The target is a bacterial glutaredoxin, with the sequence: MDVKEETSAAKKLGAEKARELIKSASRIVVMKGKKVTTFDRKQDKPSEDEMLAAMLGTTGNLRAPTVVRGKTVLVGFNAEIYEEFLG

Its site spans helices, a strand and neighbouring loops, and is approached by this starting nanobody: DVQLVESGGGLVQPGGSLRLSCAASGFTFSSYVMGWFRQAPGKEREFIGTISKSGDDAWYAVSEKGRFTISRDNSKNTLYLQMNSLRPEDTAVYYCARLRRGATSIKDNYWGQGTLVTVSS

The two are predicted to dock like this:
């Protein structure tokens, strides 16, 4: 991507990328400070709007860091959660 | 004292490869999840990826396009970052990090001093 496209894509990658992750994941774990919210799509059936609201920051960008492993998505950071999944 | 010392940085042409090393001391290296970050000029420090204690599993930021590989050798207390198909946008100071227990921000880890990678023709 060129500089203009990357700047525009970075601002838009929030919702579009988040929706892609929601469609492919079975579990999304969102970490905001000490608060950890887990969306298990098989059992909890969370709405897309709930998951987007948790995954996006105030500017509408996907919160960093975001990593994908198999069907699990981690959004944000919490050292204990990272150790639990990488472990 | 926890010490992390990165090395292997330098000037490389676009399309080239580099392998960075991070020598760890002052803690039981094999007991900690480790990660790599970078900071481009004028930018915030950016997450690249992290690797399990054993080295069997590595996770990368969703923005990473599979050009970088994290590995570790616990017998040598060393973390590695293999970088391929380098581009000018990869120019940055690269940092090794040990995850700090209780941290809720990726930036609250223990850091090395960094090693500069410059990708330019």
């Amino acid at each position: 991507m060129d500089v203009k496209e990357e700047t525009s894509a970075a601002k838009k990658l929030g919702a579009e990328k988040a929706r892609e992750l929601i469609k492919s994941a079975s579990r999304i774990v969102v970490m905001k400070g000490k608060k950890v919210t887990t969306f298990d799509r098989k059992q909890d059936k969370p709405s897309e709007d709930e998951m987007l609201a948790a995954m996006l920051g105030t500017t509408g960008n996907l919160r960093a860091p975001t990593v994908v492993r198999g069907k699990t998505v981690l959004v944000g950071f919490n050292a204990e959660i990272y150790e639990e999944f990488l472990g | 004292d926890v010490q992390l010392v990165e090395s292997g940085g330098g000037l490389v042409q676009p399309g080239g490869s580099l392998r960075l090393s991070c020598a760890a001391s002052g803690f039981t290296f094999s007991s900690y999840v480790m990660g790599w970050f970078r900071q481009a000029p004028g930018k915030e420090r950016e997450f690249i990826g992290t690797i399990s204690k054993s080295g069997d599993d590595a996770w990368y930021a969703v923005s990473e396009k599979g050009r970088f590989t994290i590995s570790r050798d616990n017998s040598k207390n060393t973390l590695y970052l293999q970088m391929n198909s380098l581009r000018p946008e990869d120019t940055a100071v690269y940092y090794c990090a040990r995850l700090r227990r209780g941290a809720t921000s990726i930036k609250d880890n223990y850091w090395g001093q960094g090693t500069l990678v410059t990708v330019s023709s």

Numbering is sequential along each chain. The site combines the target's hydrophobic P65, V67, F77, Y82 and L86 with its charged K34, R69 and E83. Nothing here is measured in a lab: structures and outcomes alike are computed. Each design is built on, and compared with, the best so far, called the template. Substitutions are always in the binder.

## Design 1: V33H and T50R

V33 in CDR1 touches target L86, and T50 in CDR2 touches target Y82 and L86. Is binding gained or reduced with V33H and T50R?

Result: Predicted binding is reduced. The binder cannot be placed reliably. Larger polar side chains may suit this hydrophobic patch poorly, though neither substitution is tested alone.

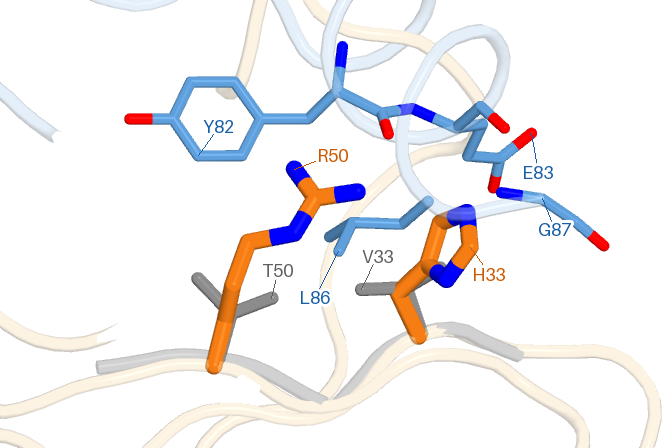
V33H and T50R, overlaid on the earlier pose, near target Y82, E83, L86 and G87 (old side chains gray, new orange, target blue). These views use one predicted model apiece and draw its polar contacts as dashes; the discussion ignores those that don't recur across predictions.

## Design 2: T104S and I106F

In CDR3, T104 rests against target G33 and K34, and I106 against target P65 and F77. Would you expect T104S and I106F to destabilise the complex?

Result: No, predicted stability stays about the same. S104 loses target K34, while F106 adds target A64, so the changes may offset each other.

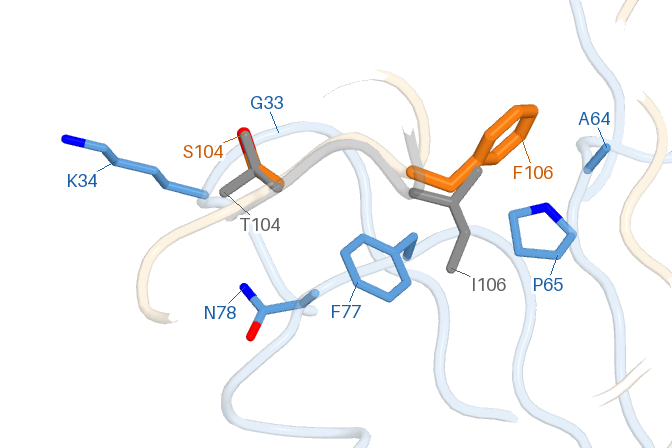
T104S and I106F beside target G33, K34, A64, P65 and F77.

## Design 3: G102F

G102 in CDR3 only grazes target A79. Does G102F weaken the interaction?

Result: Yes, the modelled interaction weakens. No dependable pose emerges; perhaps the loop needs glycine's small size or backbone freedom.

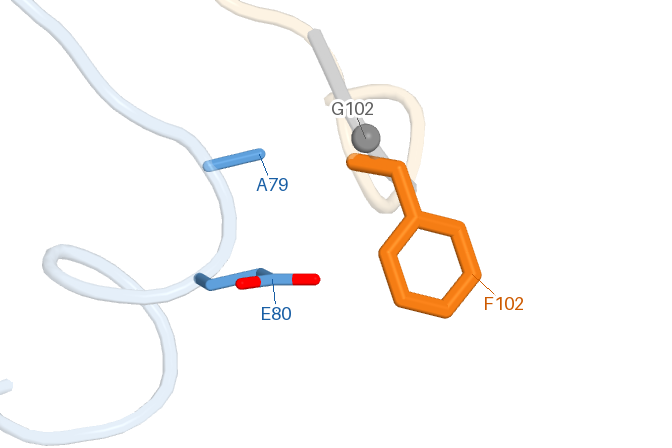
G102F near target A79 and E80.

## Design 4: T104I

T104 lies against target loop residues G33 and K34. Is the T104I version a better binder than the template?

Result: Yes, it is predicted to bind better and becomes the template. I104 touches the same pair, while binder V62 loses target V67. Isoleucine may bury more surface against the loop, but the contacts do not establish why it helps.

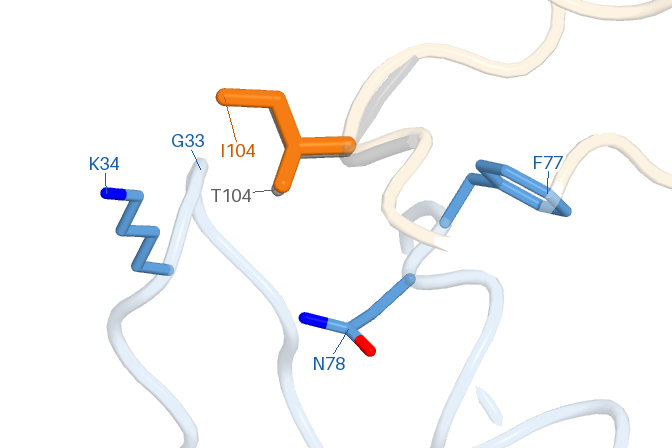
T104I beside target G33, K34, F77 and N78.

## Design 5: D57E and N109L

D57 in CDR2 forms a salt bridge with target R69, and N109 in CDR3 scarcely reaches target F77. Would a variant with D57E and N109L be preferred over the template?

Result: Yes, its predicted binding is far better, and both substitutions carry forward. E57 keeps the bridge and reaches target L86, while L109 and binder framework residue F37 settle against target F77, which binder L99 leaves. Replacing a polar amide with leucine beside an aromatic ring plausibly helps, although this design cannot divide the credit.

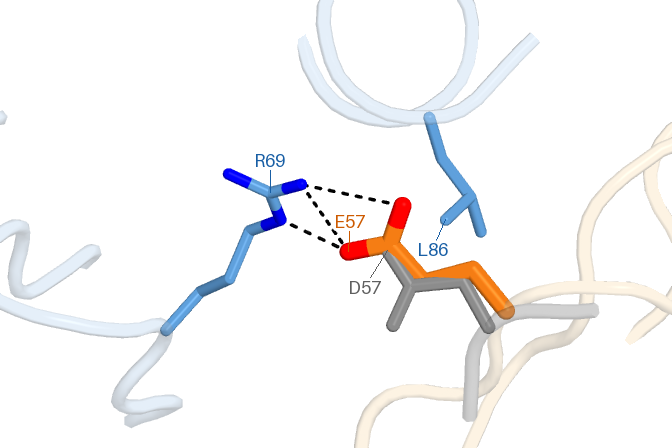
D57E beside target R69 and L86.

## Design 6: I104G and L109Y

I104 contacts target G33, K34 and N78 and shares a backbone hydrogen bond with target A79. L109 leans on target F77. Is binding gained or reduced with I104G and L109Y?

Result: Reduced, by prediction. G104 merely brushes target F77, Y109 finds no lasting contact, and binder F37 leaves that ring. Lost packing at either position could be responsible.

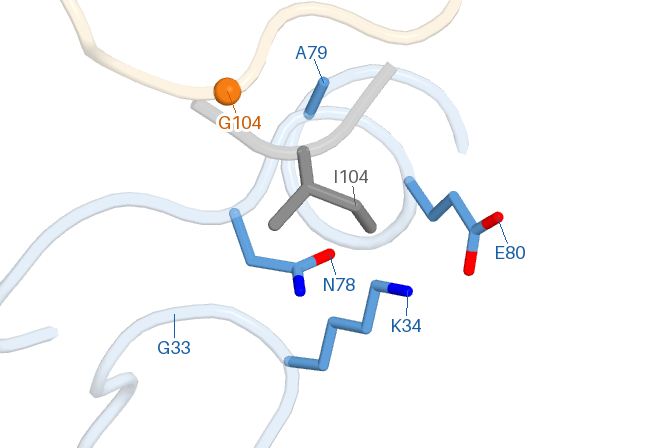
I104G near target G33, K34, N78 and A79.

## Design 7: L99W and I104D

L99 in CDR3 touches target A79 and Y82, while I104 covers target G33, K34 and N78. Would you expect L99W and I104D to destabilise the complex?

Result: No, computed stability is about unchanged. W99 adds target F77, and D104 forms a salt bridge with target K34 but loses the backbone bond to target A79. The gains may balance the losses.

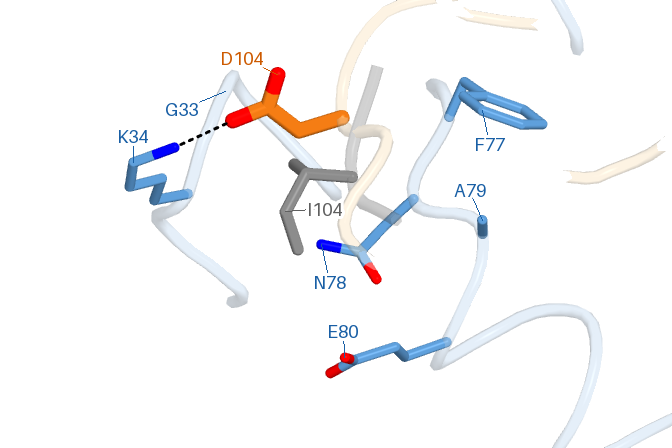
I104D near target G33, K34, N78 and A79.

## Design 8: A103W

A103 in CDR3 makes a backbone-to-backbone hydrogen bond with target E80. Does A103W weaken the interaction?

Result: Yes, the predicted interaction weakens greatly. The bond disappears, and W103 only skims target N78, A79 and E80. The bulky ring probably prevents the backbones from approaching closely.

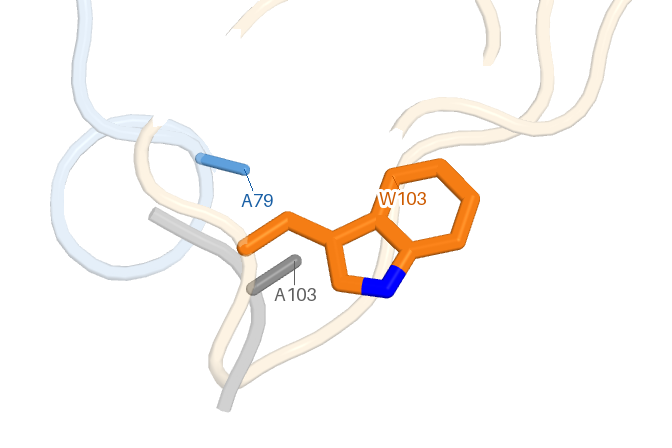
A103W beside target A79.

## Design 9: E57D and R101V

E57 pairs with target R69 and touches target L86. R101 in CDR3 hydrogen-bonds through its backbone to target E83. Do E57D and R101V make a better binder?

Result: No, the two designs are predicted to be on par. D57 keeps the salt bridge, and V101 has no steady partner. Tolerance of aspartate hints that N109L mattered more in design 5, though R101V clouds the comparison.

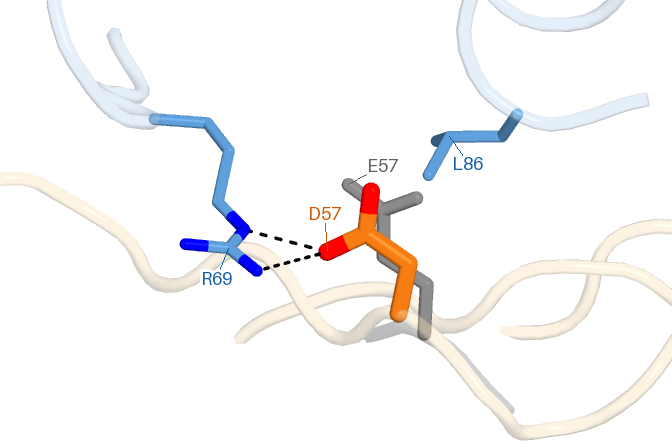
E57D beside target R69 and L86.

## Design 10: K53R and W59Y

In CDR2, K53 forms a salt bridge with target E83 and touches target G87. W59 spreads across target V67, R69, L74, Y82, F85 and L86. Would a variant with K53R and W59Y be preferred?

Result: Yes, it is expected to bind better and becomes the template. R53 keeps the bridge and adds hydrogen bonds to the backbone of target G87. Y59 touches only target R69 and L86, and binder E57 loses both. The new hydrogen bonds may outweigh the reduced packing, but neither substitution is isolated.

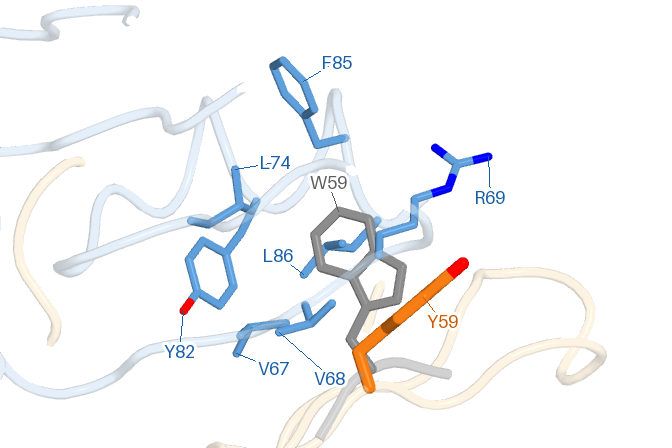
W59Y among target V67, R69, L74, Y82, F85 and L86.

## Design 11: Y59W and I106L

Y59 sits against target R69 and L86, and I106 against target F77. Is binding gained or reduced with Y59W and I106L?

Result: Computed binding is reduced. W59 recovers its broad footprint, binder E57 regains its salt bridge, and L106 still meets target F77. These contacts do not explain the decline.

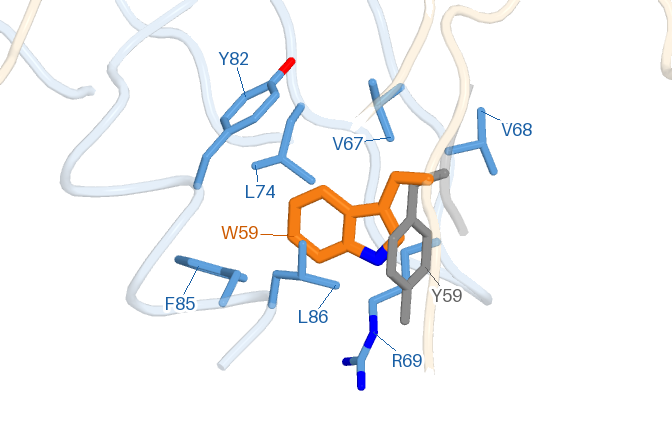
Y59W among target V67, R69, L74, Y82, F85 and L86.

## Design 12: R101H

R101 now makes only glancing contact with target E80 and E83. Would you expect R101H to destabilise the complex?

Result: No, modelled stability stays much the same. H101 just brushes target E83. As with valine earlier, this suggests that the side chain contributes little despite the nearby acids.

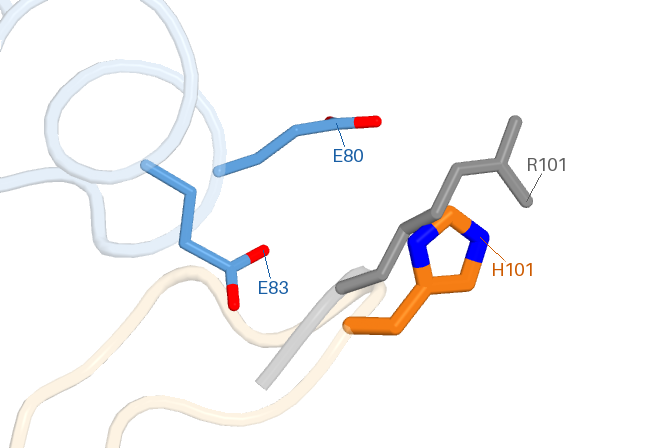
R101H near target E80 and E83.

## Design 13: R100L

R100 in CDR3 hardly touches target A79 and E83. Does R100L weaken the interaction?

Result: Yes, it is predicted to. L100 only grazes target A79. Direct contacts explain little; arginine might offer longer-range attraction to the acidic helix or support the loop's shape.

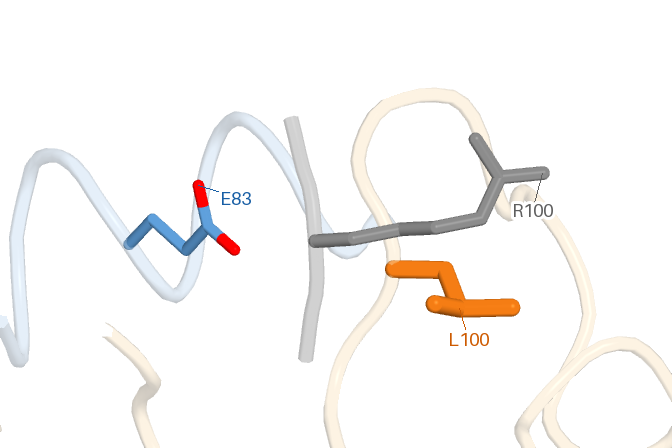
R100L near target E83.

## Design 14: Y59W and I104T

Y59 touches target R69 and L86, while I104 meets target G33, K34, N78 and A79. Do Y59W and I104T make a better binder?

Result: No, predicted binding is comparable. W59 spreads out again, T104 loses target N78 and A79, and binder R53 loses its salt bridge. The pose also shifts, making individual effects hard to read.

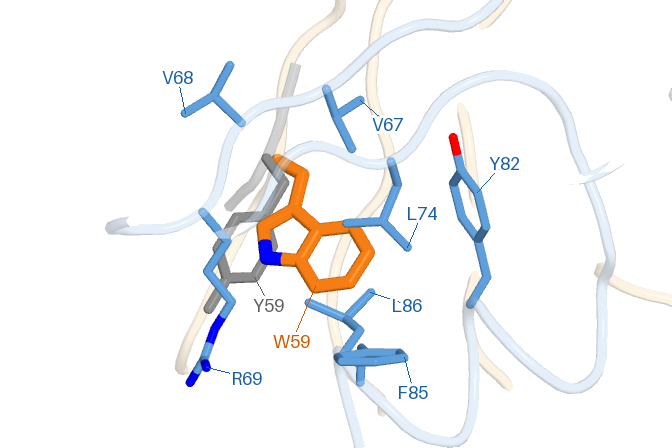
Y59W beside target V67, R69, Y82 and L86.

## Design 15: L109I

L109 rests on the ring of target F77. Would the L109I variant be preferred over the template?

Result: No, the template is predicted to bind far better. I109 still touches target F77, but binder R53 loses its backbone-to-backbone bond with target G87, and binder I104 leaves target N78. Branching nearer the backbone may displace CDR3, although these changes hardly explain so large a drop.

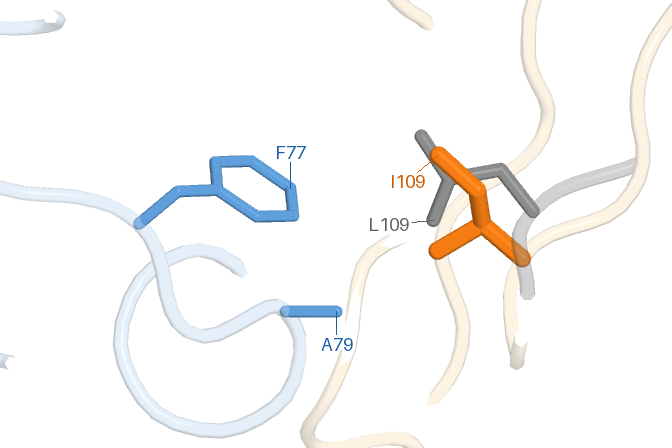
L109I beside target F77 and A79.

## Design 16: I106T

I106 also lies against target F77. Is binding gained or reduced with I106T?

Result: Neither; predicted binding is essentially unchanged. T106 keeps the contact, perhaps because threonine retains isoleucine's branched shape and a methyl group.

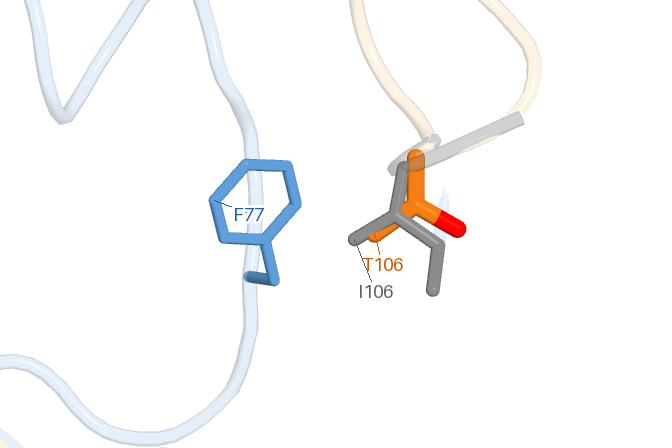
I106T beside target F77.

## Design 17: I104R

I104 packs against target G33, K34 and N78, with a backbone bond to target A79. Would you expect I104R to destabilise the complex?

Result: No, predicted stability holds about level. R104 keeps target G33 and N78 and forms a salt bridge with target E80. That may compensate for the backbone bonds lost at binder positions 103 and 104.

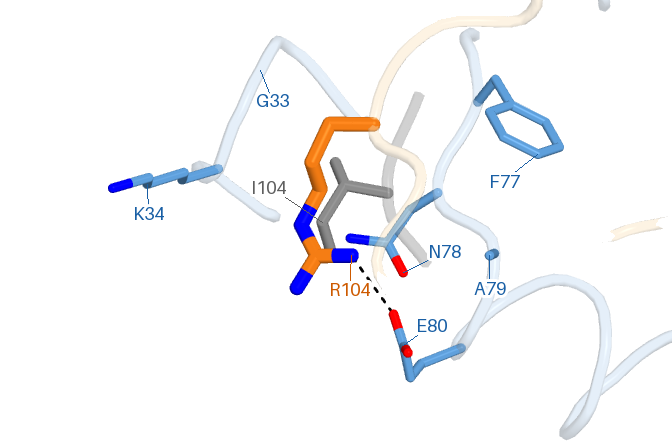
I104R near target G33, K34, N78 and E80.

## What the predictions favor

The best overall is design 10, which carries K53R, D57E, W59Y, T104I and N109L and is predicted to bind far better than the start.

Its sequence is: DVQLVESGGGLVQPGGSLRLSCAASGFTFSSYVMGWFRQAPGKEREFIGTISRSGDEAYYAVSEKGRFTISRDNSKNTLYLQMNSLRPEDTAVYYCARLRRGAISIKDLYWGQGTLVTVSS

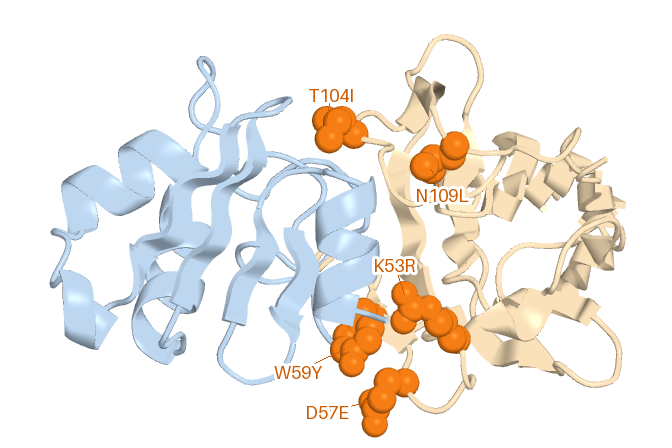
The final complex, with the target pale blue, the binder pale orange and the substituted side chains as orange spheres.

The predictions favor hydrophobic cover for target F77, supplied by binder F37, I106 and L109, while binder F47, T50 and L99 meet target Y82. Position 109 prefers leucine even over isoleucine, whereas 106 accepts threonine.

Beside target A79 and E80, they favor small residues at binder 102 and 103, apparently letting the backbones pair. At 104, isoleucine improves on threonine when tested alone, and arginine, with a charged partner nearby, does about as well. Arginine is preferred to leucine at 100, while 101 is permissive.

In CDR2, the favored combination is R53, bonding to target E83 and G87, with Y59 against target R69 and L86. Tryptophan's wider footprint at 59 brings no evident advantage. The changes to avoid are bulky rings at 102 or 103, isoleucine at 109, large polar residues together at 33 and 50, and stripping the packing from 104 and 109 at once.